Interviewer: The target is a TfoX C-terminal domain-containing protein from Alphaproteobacteria: MPSPVSTIRNLGPAMEAAFARVDINSAEELRDLGADAAYARLLENGQRPHFIGYYVIVMGLQGRPWNDCKGEEKKALRKRFDALKAAHMDVGLSELEKILDEIGVRR

The starting binder is this nanobody, with each chain numbered sequentially: QVQLQESGGGLVQPGGSLRLSCAASGSIDDGTAAGWYRQAPGKQREPVAISWGVGEAAYAEPVKGRFTISRDNAQNKVYLQMNSLKPEDTAVYYCWLYDEETGRESWGQGTQVTVSS

The two are predicted to dock like this:
Amino acid sequence: MPSPVSTIRNLGPAMEAAFARVDINSAEELRDLGADAAYARLLENGQRPHFIGYYVIVMGLQGRPWNDCKGEEKKALRKRFDALKAAHMDVGLSELEKILDEIGVRR
Amino acid sequence: QVQLQESGGGLVQPGGSLRLSCAASGSIDDGTAAGWYRQAPGKQREPVAISWGVGEAAYAEPVKGRFTISRDNAQNKVYLQMNSLKPEDTAVYYCWLYDEETGRESWGQGTQVTVSS
Repeated sequence: MPSPVSTIRNLGPAMEAAFARVDINSAEELRDLGADAAYARLLENGQRPHFIGYYVIVMGLQGRPWNDCKGEEKKALRKRFDALKAAHMDVGLSELEKILDEIGVRR
Repeated sequence: QVQLQESGGGLVQPGGSLRLSCAASGSIDDGTAAGWYRQAPGKQREPVAISWGVGEAAYAEPVKGRFTISRDNAQNKVYLQMNSLKPEDTAVYYCWLYDEETGRESWGQGTQVTVSS
């Protein structure tokens, strides 16, 4: 039987529901994808970015409490988070801009 | 810079409930994470619960299913509902705020929770 996402350390029903909206429905699926690919799906689906939400997932997949995220590791995770935002956050806006261009509405 | 004041601690029997409140002197919004930590005698301060965004939350394993964090941004308050309390929950509980944009943390002075027969 697939394990619920909420069996992953740190993660609870709210994160489980968020991942279900992007077709990540088990802990096994989430582990297979990894934190960055999974978070990218959340961003592309319109989830507002929160750094804490990101590193809670990263730490949880490593079996660690979220407050282990500190010092140089936190700085490195911040850089990863910012890169995810830059690459994935505006996907919905880009798609809207493409639609507007196709129907001849100004961008 | 934000001052935090906890309340609601006290002595309670095992199996009982308490609701902690934390009043913040400044505004809390969607960019403000909020949380509770605790420190038992002779132990390191450990995370209990955090909340961010519009209601996302994470919980430490010992309290999952028993504790619920919530917040009222309009009143600048953070809450921790603690059910099914056990003696190992005995600790000083600290309110914590974190500004996600600046990285600034704010801590309360703590409120004592004692779970004993």

Designer: All the structures and changes in binding here come from computation, not measurement.

Interviewer: Does glutamate in place of the binder's Asp30 hurt or help?

Designer: Neither, by prediction. In CDR1, Asp30 only grazes the target's His50, while the longer glutamate forms a salt bridge with target Arg48. That brings no evident gain, so the starting design remains the current lead.

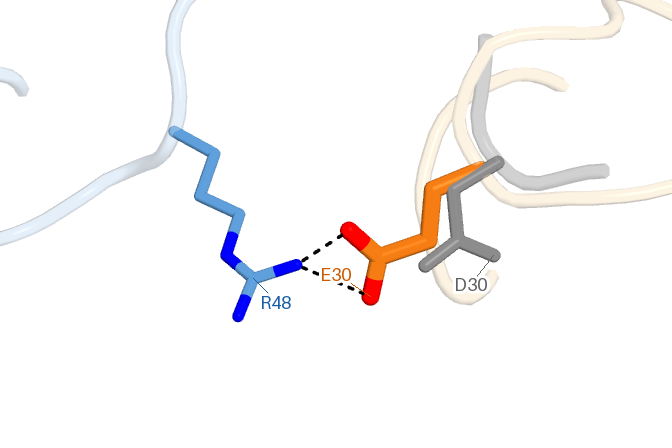
Glutamate in place of binder Asp30 near target Arg48, with the old side chain gray, the new one orange and target residues blue. Dashes in these pictures mark polar contacts in a single prediction; the description keeps to bonds found in a majority of the models.

Interviewer: Do glycine in place of Asp30 and proline in place of Ala58 leave binding intact?

Designer: No, they impair predicted binding. Ala58, in CDR2, rests against the target's Asn10, Val56 and Trp66. Proline keeps only Trp66, glycine makes little contact, and the binder shifts. Proline's rigid ring may fit poorly, though either substitution could be responsible.

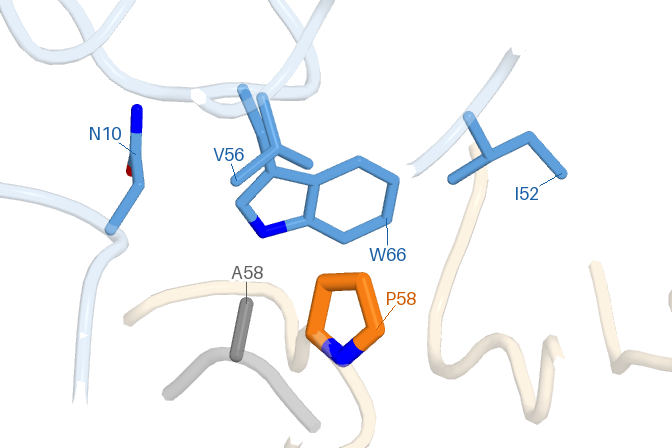
Proline in place of binder Ala58, with target Asn10, Ile52, Val56 and Trp66.

Interviewer: Is serine in place of Asp30, with phenylalanine in place of Tyr98, predicted to improve on the current lead?

Designer: No, it is a step backward. Serine gains a hydrogen bond to target Arg48, and phenylalanine in CDR3 touches target Ile52 as tyrosine does. These contacts don't explain the loss.

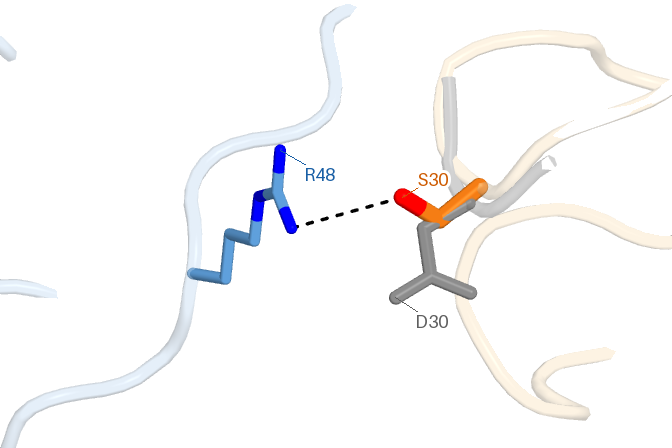
Serine in place of binder Asp30, with target Arg48.

Interviewer: Do isoleucine in place of Thr32 and methionine in place of Tyr59 reduce affinity?

Designer: No, they raise predicted affinity, and both carry forward. Tyr59 only brushes the target's Asn10 and Trp66, whereas Met59 forms a backbone-to-backbone hydrogen bond with Asn10. Binder position 32 has no stable contact either way. Target Ile52 gains the binder's Ile50 as a partner and loses Tyr98. The binder may settle differently, but neither substitution can take sole credit.

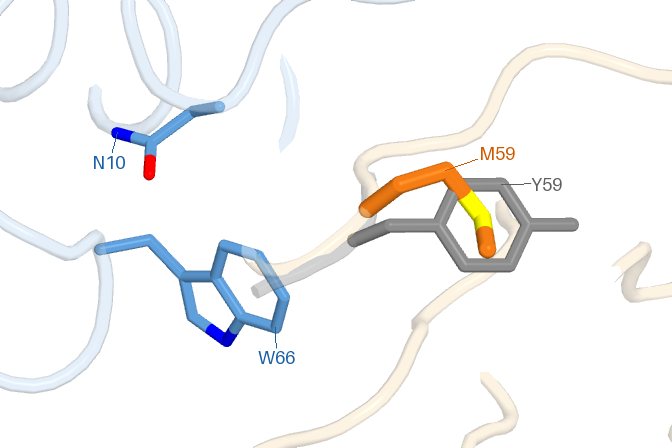
Methionine in place of binder Tyr59, with target Asn10 and Trp66.

Interviewer: Do valine in place of Asp30 and arginine in place of Glu56 leave binding unchanged?

Designer: No, predicted binding falls sharply. In the current lead, Asp30 has a salt bridge to target Arg48, and Glu56 a hydrogen bond to target Gln47. Neither replacement holds a contact. Valine cannot pair charges, and arginine reverses one, so both may contribute.

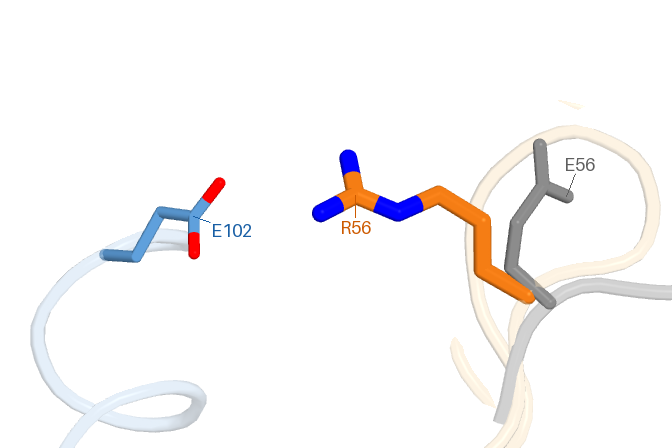
Arginine in place of binder Glu56, with target Glu102 and the earlier binder overlaid on the new pose.

Interviewer: What does valine in place of Ala33 do to the strength of the complex?

Designer: It greatly strengthens the modelled complex and joins the current lead. Both residues sit in CDR1 against target Ile52. Valine's two extra methyl groups probably fit that hydrophobic side chain more snugly, improving an existing contact without adding a partner.

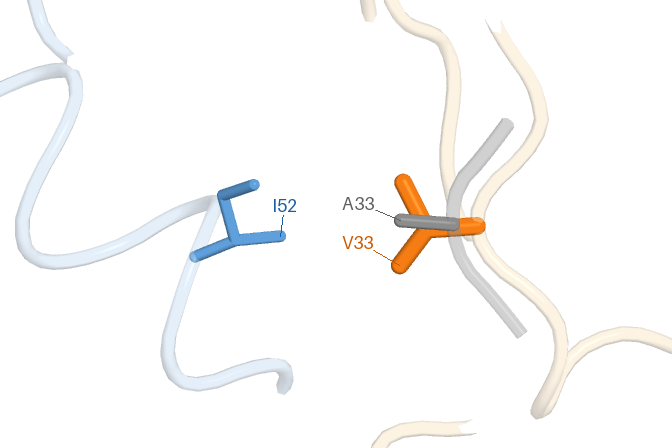
Valine in place of binder Ala33, with target Ile52.

Interviewer: Say whether glycine in place of Asp30, with asparagine in place of Val33, hurts or helps.

Designer: It hurts predicted binding badly. Glycine gives up the salt bridge to target Arg48 and a backbone hydrogen bond to target His50. Asparagine still meets target Ile52, but a polar amide is probably a poor partner for that hydrocarbon. This round cannot separate the two costs.

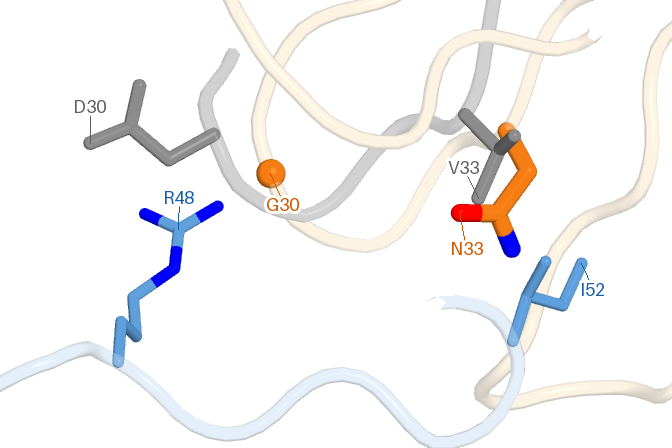
Glycine and asparagine in place of binder Asp30 and Val33, with target Arg48 and Ile52.

Interviewer: Is binding intact with tyrosine in place of Gly53 and threonine in place of Ala57?

Designer: No, it is predicted to be severely impaired. Binder Gly53 skims target His50, while tyrosine leans on target Arg48. Threonine, like alanine, hardly reaches target Ala14 and Met15. The contacts offer no clear cause, though CDR2 may need glycine's flexibility.

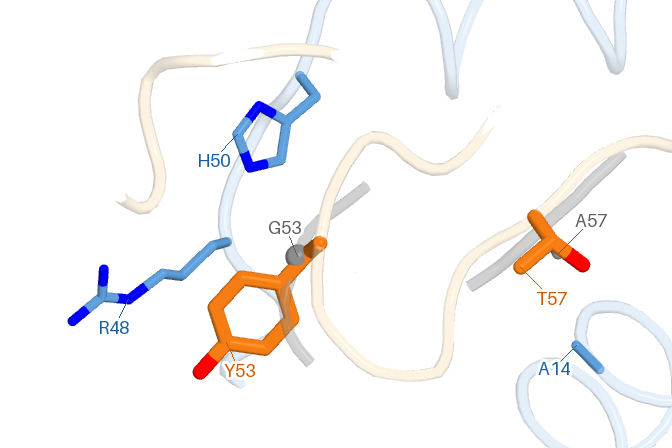
Tyrosine and threonine in place of binder Gly53 and Ala57, with target Ala14, Arg48 and His50.

Interviewer: Is serine in place of Trp52 expected to be an improvement?

Designer: No, a large step backward. This CDR2 tryptophan spans the target's Met15, His50, Ile52, Gly53 and Val56. With serine, the binder cannot be placed reliably, which suggests that the broad ring anchors the interface.

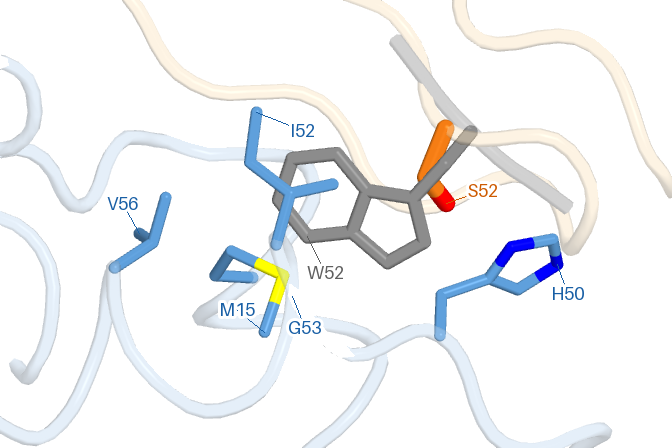
Serine in place of binder Trp52, overlaid on the earlier pose, with target Met15, His50, Ile52, Gly53 and Val56.

Interviewer: Do methionine in place of Glu56 and tyrosine in place of Met59 lower affinity?

Designer: No, computed affinity rises, and this becomes the current lead. Glu56 touches target Met15, while methionine also reaches target Ala18 and Gln47. A flexible, uncharged chain plausibly suits this largely nonpolar patch, although it isn't tested alone. The restored Tyr59 keeps the backbone bond to target Asn10, so that bond doesn't require methionine.

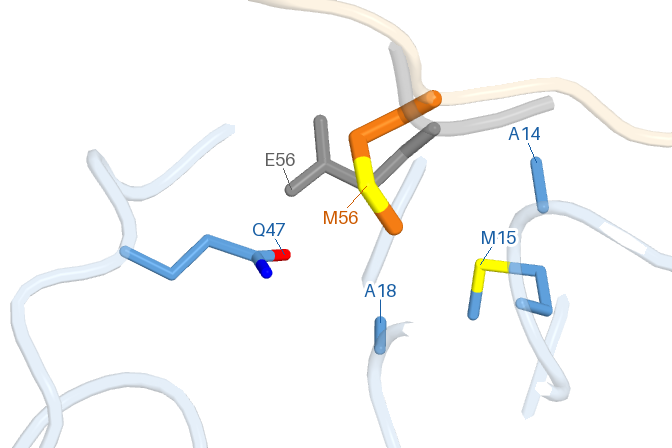
Methionine in place of binder Glu56, with target Ala14, Met15, Ala18 and Gln47.

Interviewer: Does phenylalanine in place of Met56 leave binding unchanged?

Designer: No, predicted binding goes down. The ring keeps methionine's partners, target Met15, Ala18 and Gln47, and adds Ala14. It touches more, but a rigid ring may follow this surface less closely than a flexible chain.

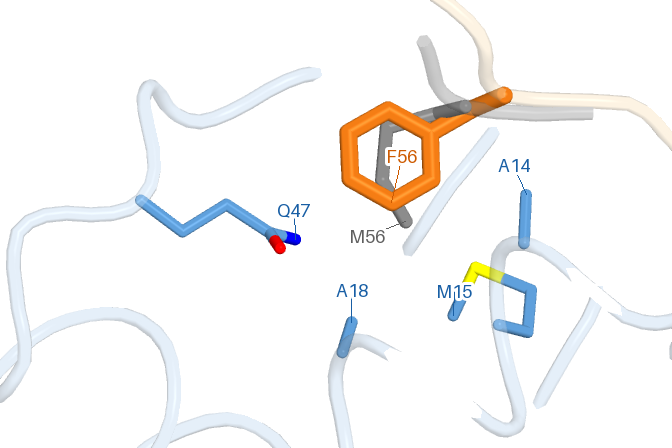
Phenylalanine in place of binder Met56, with target Ala14, Met15, Ala18 and Gln47.

Interviewer: What do tryptophans in place of both Ala58 and Tyr98 do to the complex?

Designer: They are predicted to weaken it greatly. Trp58 keeps target Trp66 but trades Val56 for Asn10. Trp98 reaches target Phe51, Tyr55 and Lys74, where tyrosine has no lasting contact. Meanwhile, the binder's Trp52 loses target Met15, so the added bulk may unseat the central packing.

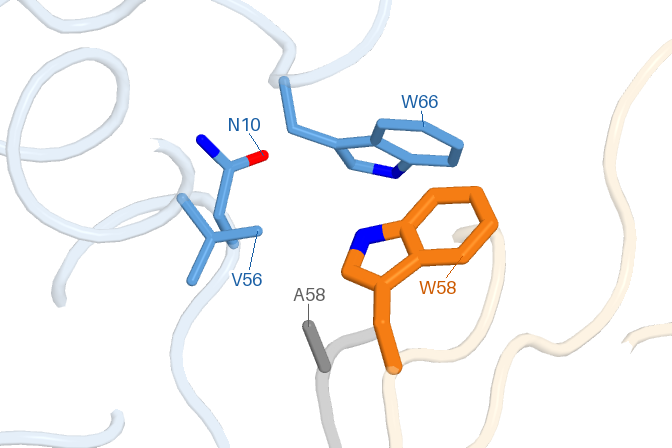
Tryptophan in place of binder Ala58, with target Asn10, Val56 and Trp66.

Interviewer: Do tyrosine in place of Met56 and isoleucine in place of Glu100 help or hurt?

Designer: They hurt predicted binding severely. Met56 covers the patch around target Met15, and Glu100 in CDR3 hydrogen-bonds to the backbone of target Phe51 and Ile52, which isoleucine's side chain cannot do. The variant has no trustworthy pose, so the cause stays uncertain.

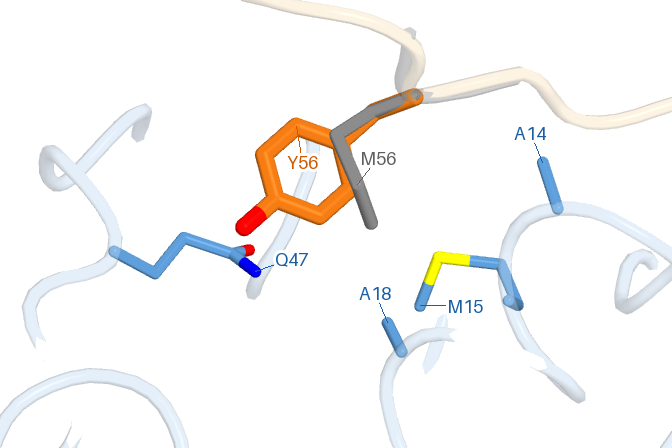
Tyrosine in place of binder Met56, overlaid on the earlier pose, with target Ala14, Met15, Ala18 and Gln47.

Interviewer: Do glutamine in place of Ala57 and phenylalanine in place of Tyr98 leave binding intact?

Designer: Yes, essentially untouched in the prediction. Glutamine firms up a faint contact with target Ala14, and binder position 98 stays disengaged. The binder's Val54 gains a backbone hydrogen bond to target Gln47, while its Trp52 loses target Ile52. These may cancel out, and the current lead stays.

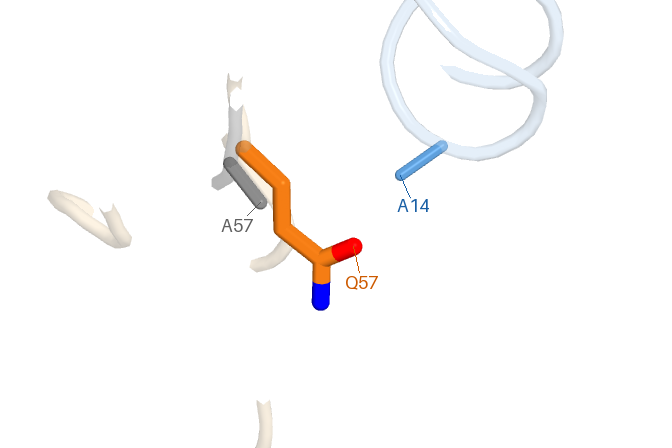
Glutamine in place of binder Ala57, with target Ala14.

Interviewer: Is leucine in place of Ala58 predicted to beat the current lead?

Designer: No, it falls far behind. Leucine retains target Val56 and Trp66 and adds Asn10 and Ile52. However, binder Trp52 loses target Met15, and binder Met56 loses target Ala18 and Gln47. A larger side chain here seems to pry its neighbors away.

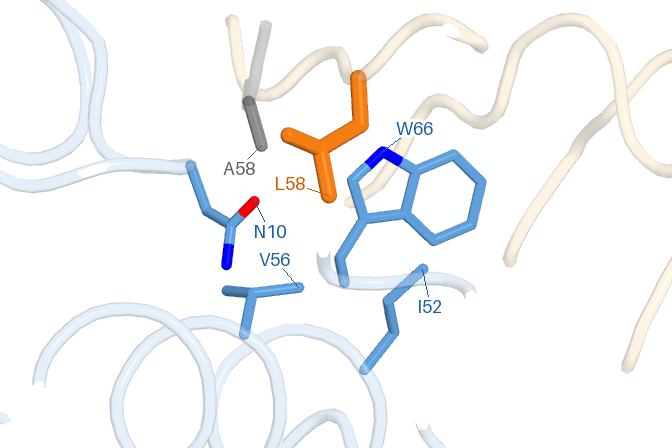
Leucine in place of binder Ala58, with target Asn10, Ile52, Val56 and Trp66.

Interviewer: Do tyrosine in place of the binder's Gly53 and threonine in place of Ala58 reduce affinity?

Designer: Yes, predicted affinity drops steeply. Glycine lies at the edge of target His50, and alanine tucks against target Val56 and Trp66. Enlarging both may crowd CDR2, but there is no dependable pose to confirm it.

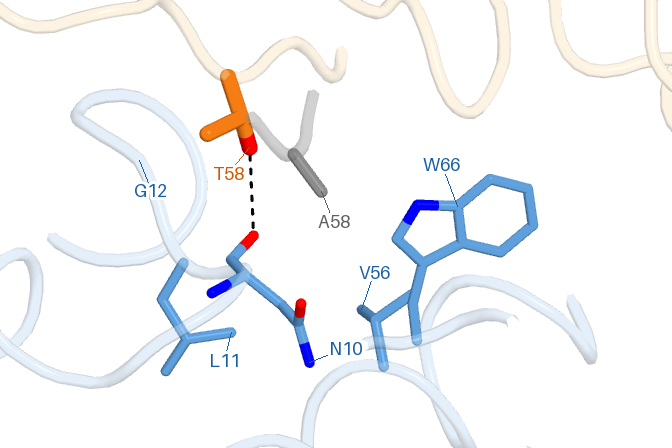
Threonine in place of binder Ala58, with target Asn10, Leu11, Gly12, Val56 and Trp66.

Interviewer: Is binding unchanged with phenylalanine in place of Trp52 and serine in place of Ala58?

Designer: No, modelled binding goes far down. The smaller ring keeps target Met15, His50 and Gly53 but loses Ile52 and Val56. Serine keeps target Val56 but loses Trp66. Binder Val33 also leaves target Ile52, and Asp30's salt bridge breaks. Thinner hydrophobic packing is a likely cause.

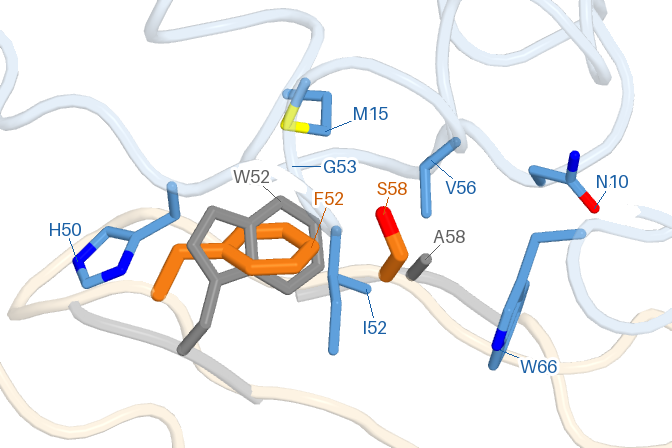
Phenylalanine and serine in place of binder Trp52 and Ala58, with target residues including Met15, Ile52, Val56 and Trp66.

Interviewer: What does glutamate in place of Tyr98 do to the strength of the complex?

Designer: Nothing notable is predicted, and the current lead stays. Tyrosine has no stable partner, and glutamate just grazes target Lys74. Binder Glu100 loses its hydrogen bonds to the target backbone, which suggests they are not essential.

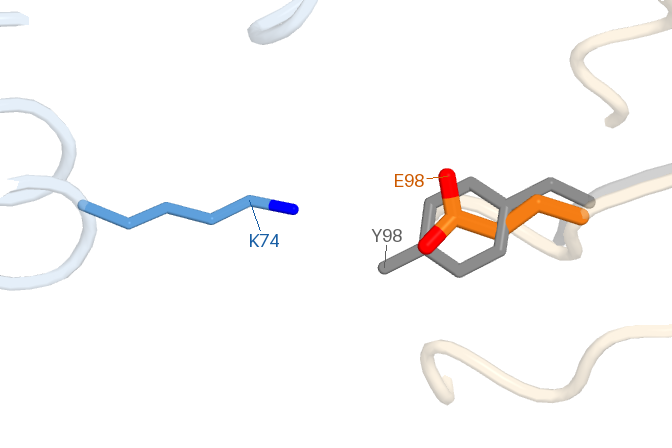
Glutamate in place of binder Tyr98, with target Lys74.

Interviewer: Do phenylalanine in place of Trp52 and tyrosine in place of Met56 hurt or help?

Designer: They hurt predicted binding. Tyrosine keeps methionine's partners, but phenylalanine again misses target Ile52 and Val56, and binder Asp30 again loses its salt bridge to target Arg48. The repetition points to the smaller ring, though tyrosine may carry its own cost.

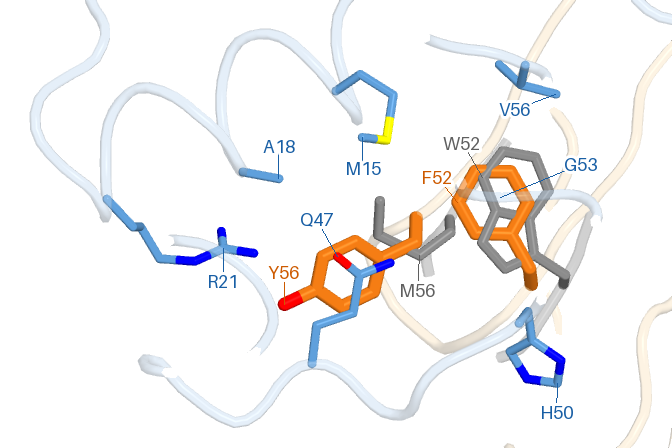
Phenylalanine and tyrosine in place of binder Trp52 and Met56, with target residues including Met15, Ala18, Gln47, His50 and Val56.

Interviewer: Which design is best overall?

Designer: The one with isoleucine in place of Thr32, valine in place of Ala33 and methionine in place of Glu56. It is predicted to bind far better than the starting design, and its interface is modelled with confidence.

Its sequence is: QVQLQESGGGLVQPGGSLRLSCAASGSIDDGIVAGWYRQAPGKQREPVAISWGVGMAAYAEPVKGRFTISRDNAQNKVYLQMNSLKPEDTAVYYCWLYDEETGRESWGQGTQVTVSS

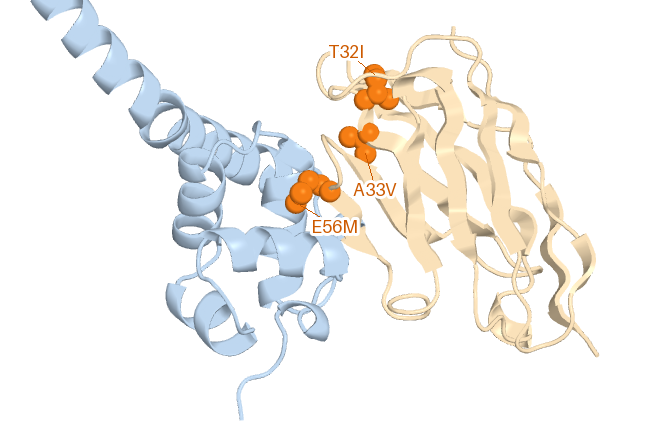
The final complex, with the target pale blue, the binder pale orange and side chains that differ from the start as orange spheres.

Interviewer: What does this target want from a binder?

Designer: The predictions favor closely fitted hydrophobic packing from CDR1 and CDR2. That means tryptophan at binder position 52 as the broad anchor, valine at 33 against target Ile52, flexible methionine at 56 over target Met15 and Ala18, and small alanine at 58 beside target Val56 and Trp66. The binder's Ile50 and framework Pro47 also cover Trp66.

Around that core, they favor an acidic residue at binder position 30 facing target Arg48, and a backbone hydrogen bond from position 59 to target Asn10. The binder's Glu61, Lys64 and Glu100 also bond to the target backbone, though none is substituted alone. Position 98 tolerates glutamate.

They disfavor shrinking Trp52 or putting bulk at 58 or an aromatic ring at 56. On the weaker evidence of paired substitutions, they also disfavor asparagine at 33, tyrosine at 53, arginine at 56 and isoleucine at 100. Above all, they favor side chains that fit without displacing their neighbors over those that simply touch more of the target.